Design review of a nanobody against a Paenibacillus barstar family protein

The target is a barstar family protein from Paenibacillus, or possibly one domain of it: MINNNIDLTLGQPYFYIKKGDLSEFTNLLWDLRRVNEQWIARLVRGTKCNTTENLFNEFSAVFQFPWYFGENWNAFDECINDFSWLNAESYVLFISNSEALLELNMESLVTFLNIMKNTIMEWEQDRDFGAMKTSPIPFKIIFHSTEGNAQKVINKFQELGIDLVII

The starting nanobody, numbered sequentially rather than by an antibody scheme, is: QVQLQESGGGLVQAGGSLRLSCAASGRTDSIHYMGWFRQAPGTEREFVAAITTKIGRTYYADSVKGRFTISIDKAKNTVYLQMNSLKPEDTAVYYCAAITGRRSKNAEDYWGQGTQVTVSS

Backbone model:
Amino acid sequence: MINNNIDLTLGQPYFYIKKGDLSEFTNLLWDLRRVNEQWIARLVRGTKCNTTENLFNEFSAVFQFPWYFGENWNAFDECINDFSWLNAESYVLFISNSEALLELNMESLVTFLNIMKNTIMEWEQDRDFGAMKTSPIPFKIIFHSTEGNAQKVINKFQELGIDLVII
Amino acid sequence: QVQLQESGGGLVQAGGSLRLSCAASGRTDSIHYMGWFRQAPGTEREFVAAITTKIGRTYYADSVKGRFTISIDKAKNTVYLQMNSLKPEDTAVYYCAAITGRRSKNAEDYWGQGTQVTVSS
């Protein structure tokens, strides 16, 4: 079932933005969690992801990356595409204050968004790979921005190939 | 382009051990998994073991758990399969694979020529 115009089924849209108060954004997170316990909805704080190092720390804590996580983009990519320790029927990534996300390193923002776009598409594939057989799982990203910053975030992401659906 | 060179197959008595190696060369940065599959005559190719190339997470078929160990030397882009307590039913051609598609059937995966493992009773 679609709640608040968010489609948690396979396929587009993949990327959403909610403008306004952070409290309304976190209420949406809790509303989604109440619908189905098999949906994993996690909040990453954009204000804690202003640098690449800070982003790795926040994601590692939020998604419980393995202790041997090497804190580089290759290791990040492997972890976000594995999640064998976080089995779910759907993954929903909430990112608050997206105006602050990697604000100190645009090259990392491009890398991050490309990884996430590819990640979502790969999670929607299936593969019969013996003991590693997988089924398609929807992976959606919901960004938050304050009203004053929202249009800048939308424009910036569009220039980077990410079309945000406003909710 | 990825090239795979396998070695280490052979003939061994039941209960014995062998160690297979697979060295990858070429564009190895796109490889997400390396692993081993095997095929006995008249059967379908079956998964044996795999390892992720960046953080080293391992996966095993139920039929080999506890007996086989997969490992990777990231500096050499080489994967090893240590096979212990070998049984006649382990007899097969073992193929190394370099997997570029984590979840996609359409990704360009690479396969070795295969190495024969024969376990005599």
């Amino acid at each position: 079932m679609i709640n608040n115009n968010i489609d948690l089924t396979l396929g587009q849209p993949y990327f959403y933005i909610k403008k306004g108060d952070l409290s309304e954004f976190t209420n949406l997170l809790w509303d989604l969690r109440r619908v189905n316990e098999q949906w994993i909805a996690r909040l990453v704080r954009g204000t804690k992801c202003n640098t690449t190092e800070n982003l790795f720390n926040e994601f590692s804590a939020v998604f419980q990356f393995p202790w041997y996580f090497g804190e580089n983009w290759n290791a990040f990519d492997e972890c976000i595409n594995d999640f064998s320790w976080l089995n779910a029927e759907s993954y929903v990534l909430f990112i608050s204050n997206s105006e602050a996300l990697l604000e100190l390193n645009m090259e990392s923002l491009v890398t991050f968004l490309n990884i996430m776009k590819n990640t979502i598409m790969e999670w929607e594939q299936d593969r019969d790979f013996g003991a590693m057989k997988t089924s398609p799982i929807p992976f959606k990203i919901i960004f938050h921005s304050t009203e004053g910053n929202a249009q800048k975030v939308i424009n910036k992401f569009q220039e980077l190939g990410i079309d945000l659906v406003i909710i | 382009q990825v090239q795979l060179q396998e070695s280490g197959g052979g003939l061994v008595q039941a209960g014995g051990s062998l160690r297979l190696s697979c060295a990858a060369s070429g564009r190895t940065d796109s490889i997400h998994y390396m692993g081993w599959f095997r095929q006995a005559p008249g059967t379908e190719r079956e998964f044996v073991a795999a390892i992720t190339t960046k953080i080293g997470r391992t996966y095993y078929a139920d039929s080999v758990k506890g007996r086989f160990t997969i490992s990777i030397d990231k500096a050499k882009n080489t994967v090893y399969l240590q096979m212990n307590s070998l049984k006649p039913e382990d007899t097969a051609v073992y193929y190394c694979a370099a997997i570029t598609g984590r979840r996609s059937k359409n990704a360009e995966d690479y396969w070795g020529q295969g190495t024969q493992v024969t376990v005599s009773s």

All structures and binding effects described here are computed predictions, and none has been measured.

If His32Tyr were made in the binder's CDR1, binding to the target would probably be improved. The histidine only grazes the target's Asp77 and Glu78, and the tyrosine grazes Asp77 alone, so the contacts do not explain the gain. This mutant becomes the incumbent, the design on which the next change is made.

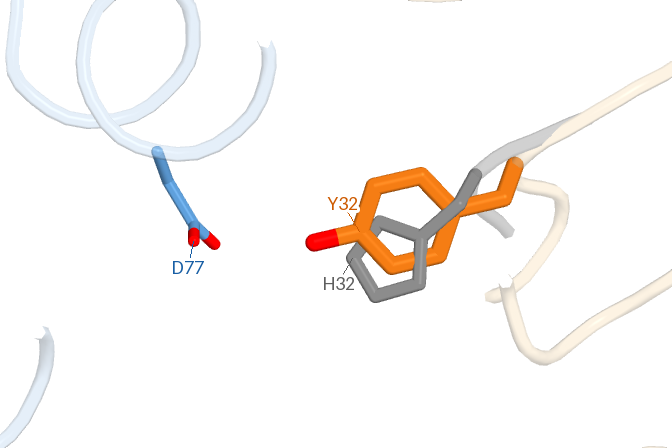
His32Tyr beside target Asp77, with the old side chain in gray, the new one in orange and the target in blue. Each close-up shows one of several predicted models, with close polar atoms joined by dashes; the text counts only contacts that most of the models share.

The thing to know about Tyr59Leu, in CDR2, is that it is predicted to weaken the interaction greatly. The tyrosine hydrogen-bonds to target Asp82 and rests against Met132, whereas the mutant cannot be placed reliably on the target. Leucine is hydrophobic but has neither the ring nor the hydroxyl, and either loss could matter. Tyr59 stays.

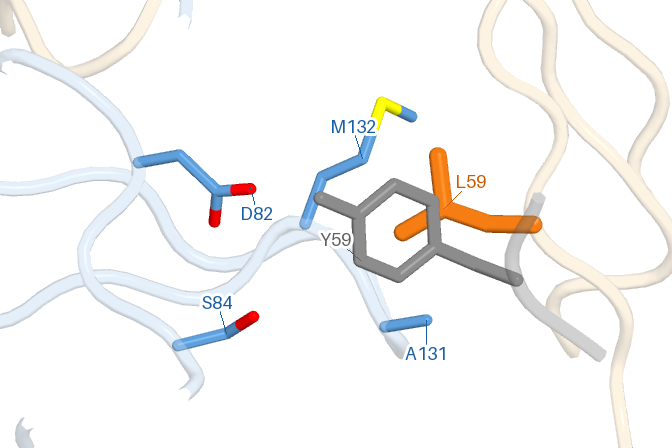
Tyr59Leu with target Asp82, Ser84, Ala131 and Met132.

Introduced into CDR3, Arg103Gln is a major setback for predicted binding. The arginine hydrogen-bonds to the target backbone at Asn81 and Glu122 and lies along Glu122, Trp123, Gln125 and Arg127. Glutamine removes a close approach of like charges with target Arg127, yet gives no dependable complex, suggesting that the arginine's reach and bonds outweigh any repulsion. The change is dropped.

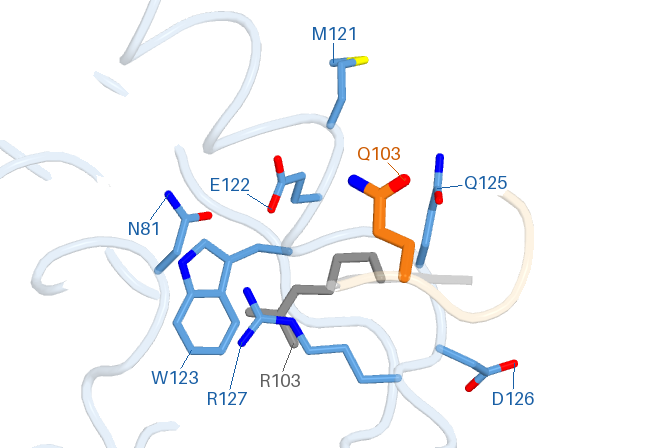
Arg103Gln with target Asn81 and the stretch from Met121 to Arg127.

Grafting Lys105Ser onto the incumbent improves its modelled grip on the target. This CDR3 lysine leans against target Gln125, while the serine forms a hydrogen bond with it. A short polar side chain seems to suit that amide better, even though binder Ser104 loses a hydrogen bond to the backbone of target Asp126. Ser105 is carried forward.

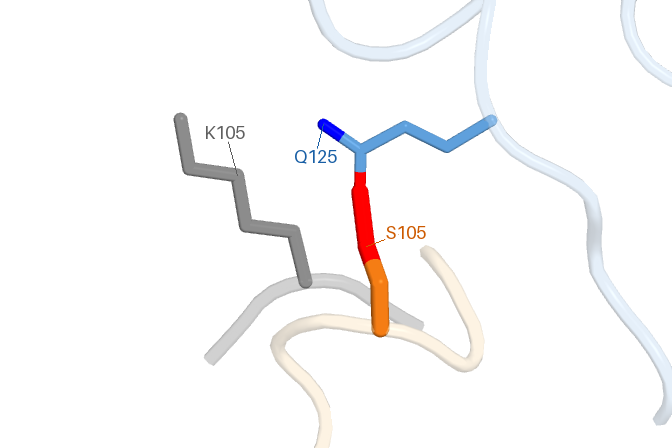
Lys105Ser beside target Gln125.

If Gly101Pro were made in CDR3, binding would probably be severely compromised. The glycine makes only glancing contact with target Phe129, so lost contact hardly explains why the mutant has no convincing bound position. Proline restricts the backbone and may distort the loop that presents the binder's Arg102 and Arg103. The incumbent keeps its glycine.

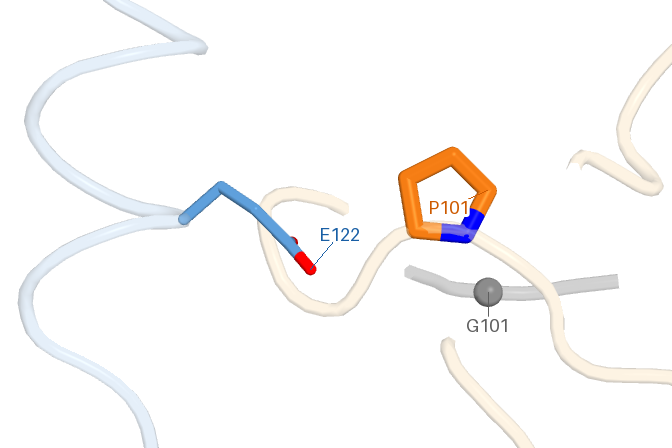
Gly101Pro shown with target Glu122.

The thing to know about Tyr33Phe, in CDR1, is that it sharply weakens the computed interaction. The tyrosine sits against target Phe129 and Met132 and hydrogen-bonds to Arg127. Phenylalanine keeps the ring, but the binder's placement becomes uncertain. That points to a role for the hydroxyl, though not necessarily through this particular bond. Tyr33 is retained.

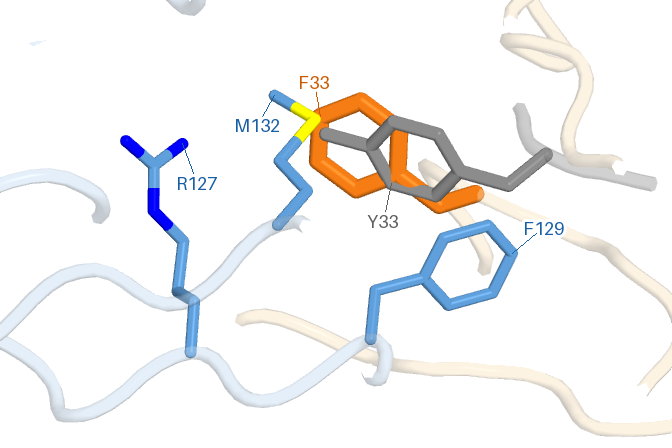
Tyr33Phe with target Arg127, Phe129 and Met132.

Introduced into the incumbent, Arg103Glu is expected to be a large setback for binding. Here the arginine has its earlier contacts, touches target Asp126 and hydrogen-bonds to Thr134. Glutamate might in principle pair with target Arg127, but no credible complex emerges. It cannot donate hydrogen bonds to backbone carbonyls, and the target's Glu122 and Asp126 may repel it. The mutant is set aside.

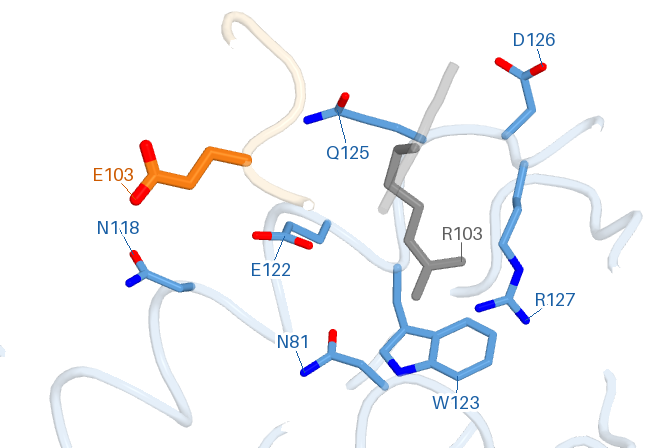
Arg103Glu laid onto the earlier design's pose, with target residues including Asn81, Glu122, Asp126 and Arg127.

Grafting Arg103Met onto the incumbent greatly loosens its predicted grip. Methionine is long and flexible enough to imitate some of the arginine's packing along target Trp123 and Gln125, but it cannot replace the hydrogen bonds to Asn81, Glu122 and Thr134. The mutant's binding mode is unresolved, so packing alone appears insufficient. Arg103 remains.

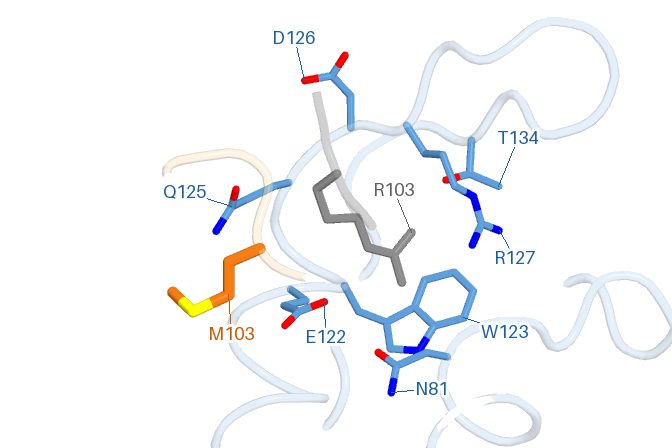
Arg103Met laid onto the earlier design's pose, with target residues including Asn81, Glu122, Trp123 and Thr134.

If Asp109Tyr were made in CDR3, binding would probably be improved. The aspartate has no consistent contact with the target, while the tyrosine brushes its Asp128 and Phe129. Elsewhere, binder Ile55 gains contact with target Pro66, and binder Tyr59 gains a hydrogen bond to target Ser84. The bonds from binder Tyr33 to target Arg127 and from binder Arg103 to target Thr134 disappear, so neither seems essential. The benefit may come from these shifts, or from replacing a negative charge with a ring near an acidic and aromatic patch. Tyr109 joins the incumbent.

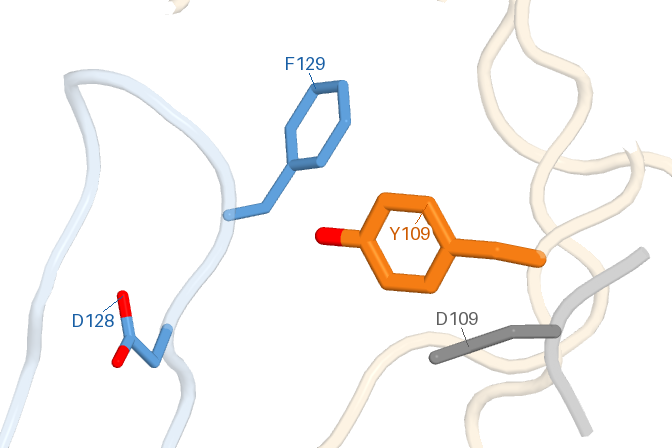
Asp109Tyr beside target Asp128 and Phe129.

The thing to know about Lys54Arg, in CDR2, is that it leaves the predicted interaction about the same. Both residues lie against target Asn74 and Glu78 and hydrogen-bond to Glu78 through their own backbone. Either long, positive side chain apparently serves, and the incumbent keeps Lys54.

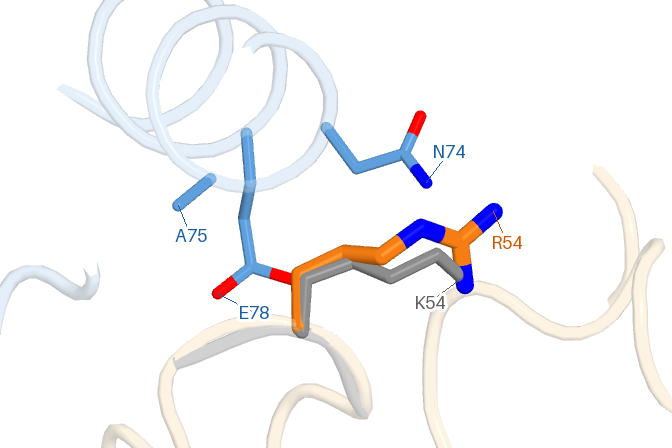
Lys54Arg with target Asn74, Ala75 and Glu78.

Introduced into CDR2, Thr52Ser is a severe setback for modelled binding. The threonine both hydrogen-bonds to target Glu78 and nestles against it. Serine preserves the hydroxyl, yet the mutant has no trustworthy docked arrangement. The missing methyl group may supply packing or hold the hydroxyl and its loop in position. Thr52 stays.

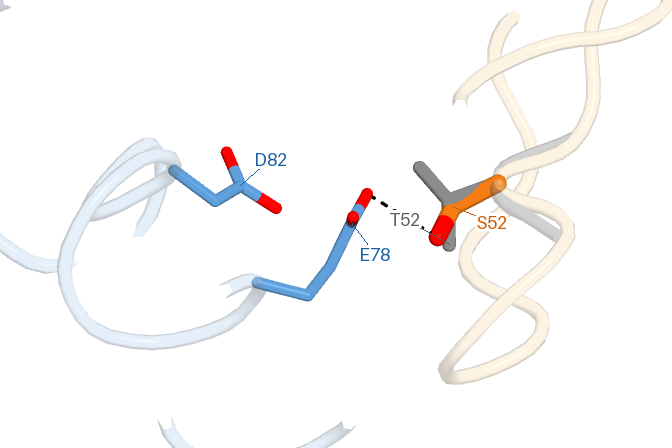
Thr52Ser with target Glu78 and Asp82.

Grafting Arg103Pro onto the incumbent is predicted to loosen its grip drastically. The arginine reaches the target backbone at Asn81 and Glu122 and runs alongside Trp123, whereas the proline mutant cannot be positioned with any certainty. Proline has no hydrogen-bond donor and little reach, and it may also bend CDR3. It is not adopted.

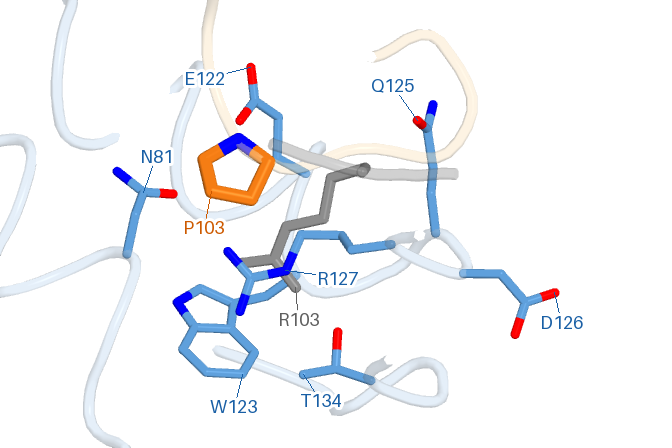
Arg103Pro among target residues including Asn81, Glu122, Trp123 and Arg127.

If Arg103Lys were made, binding would probably be badly compromised. Lysine keeps the positive charge and much of the length, but yields no reliable complex. Taken with the glutamine, glutamate, methionine and proline mutants, this suggests that the site needs arginine's flat guanidinium group, which can bridge the backbone carbonyls of target Asn81 and Glu122. The incumbent is unchanged.

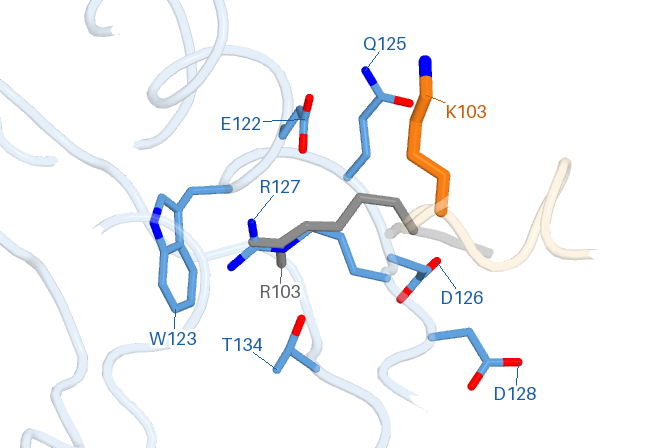
Arg103Lys among target residues including Glu122, Trp123, Arg127 and Thr134.

The thing to know about Arg57Tyr, in CDR2, is that it strengthens the predicted interaction. The arginine forms a salt bridge with target Asp82, hydrogen-bonds to Ser84 and touches Trp85. The tyrosine gives up those polar bonds and settles against target Pro66, Ser84 and Trp85, while the backbone of binder Thr53 gains a hydrogen bond to target Glu78. An aromatic ring plausibly suits the proline and tryptophan surface well enough to repay the lost salt bridge. Tyr57 is carried forward.

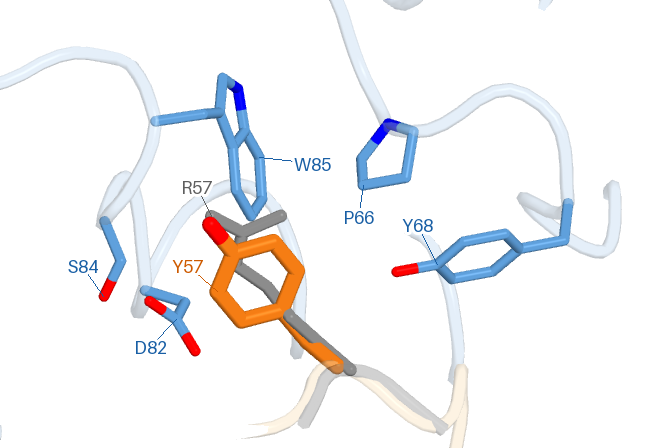
Arg57Tyr with target Pro66, Tyr68, Asp82, Ser84 and Trp85.

Introduced into this incumbent, Tyr59Ser is a major setback for computed binding. The tyrosine now hydrogen-bonds to target Asp82 and Ser84 and presses against Ser84 and Met132. With serine, the bound arrangement is in doubt, presumably because its hydroxyl falls well short of those partners. Since leucine also fares badly, the position seems to need tyrosine's combination of ring, reach and polar tip. Tyr59 is kept.

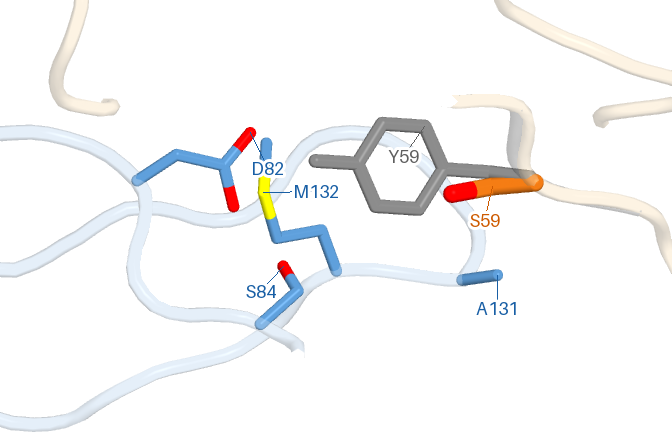
Tyr59Ser laid onto the earlier design's pose, with target Asp82, Ser84, Ala131 and Met132.

Grafting Tyr57Phe onto the incumbent loosens its predicted grip. The ring still meets target Pro66 and Trp85, but contacts Cys79 and Asp82 in place of Ser84. Binder Ile55 trades target Pro66 for Phe69, and binder Tyr59 loses both its hydrogen bond and its packing with target Ser84. Arginine and tyrosine at position 57 both have polar ends and both contact Ser84, so a wholly nonpolar ring may sit differently and disturb its neighbors. Tyr57 stays.

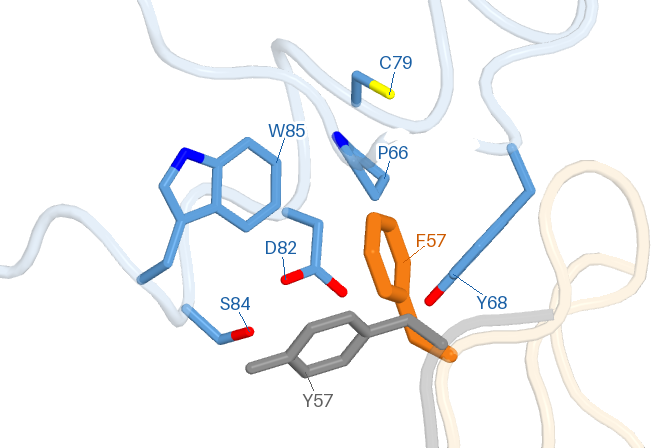
Tyr57Phe with target Pro66, Tyr68, Cys79, Asp82, Ser84 and Trp85.

The best design overall carries His32Tyr, Arg57Tyr, Lys105Ser and Asp109Tyr. It is predicted to bind far better than the starting nanobody, and its interface is modelled with confidence.

Its sequence is: QVQLQESGGGLVQAGGSLRLSCAASGRTDSIYYMGWFRQAPGTEREFVAAITTKIGYTYYADSVKGRFTISIDKAKNTVYLQMNSLKPEDTAVYYCAAITGRRSSNAEYYWGQGTQVTVSS

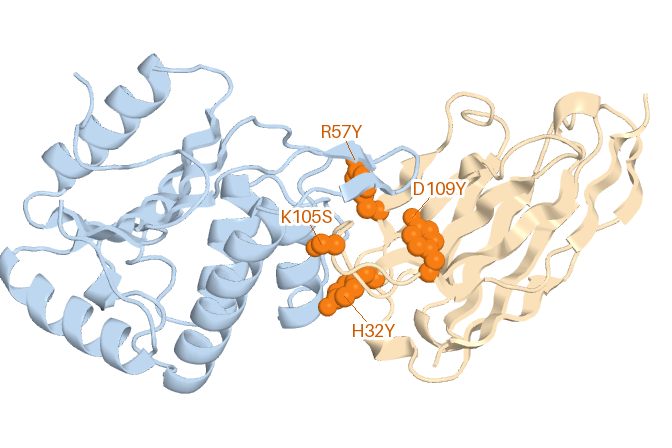
The whole final complex, with the target in pale blue, the binder in pale orange and the side chains that differ from the start as orange spheres.

The predictions favor a binder whose CDR2 surrounds target Glu78 with hydrogen bonds, from the side chain of Thr52 and the backbone of Thr53, Lys54 and Ile55. Position 54 accepts lysine or arginine. Tyrosine is preferred at 57, against target Pro66, Ser84 and Trp85, and at 59, where it bonds to target Asp82 and Ser84 and covers Met132. The target loop from Phe129 to Met132 is met by the binder's Tyr33, framework Phe47, Ala107 and Tyr109, a largely aromatic surface. Tyrosine is also favored over histidine at 32, for no evident reason.

In CDR3, the predictions favor arginine at 103 for its bonds to the target backbone, glycine over proline at 101, and a small polar serine at 105 facing target Gln125. Binder Arg102 forms salt bridges with target Asp77 and Glu122, and binder Ser104 bonds to target Asp126 and the Asp128 backbone, although no mutant tests either position. The changes to avoid are replacing Arg103, shrinking Tyr59, putting proline at 101, and trimming the methyl from Thr52 or the hydroxyl from Tyr33 or Tyr57. Against this target, even substitutions that look conservative can carry a large predicted cost.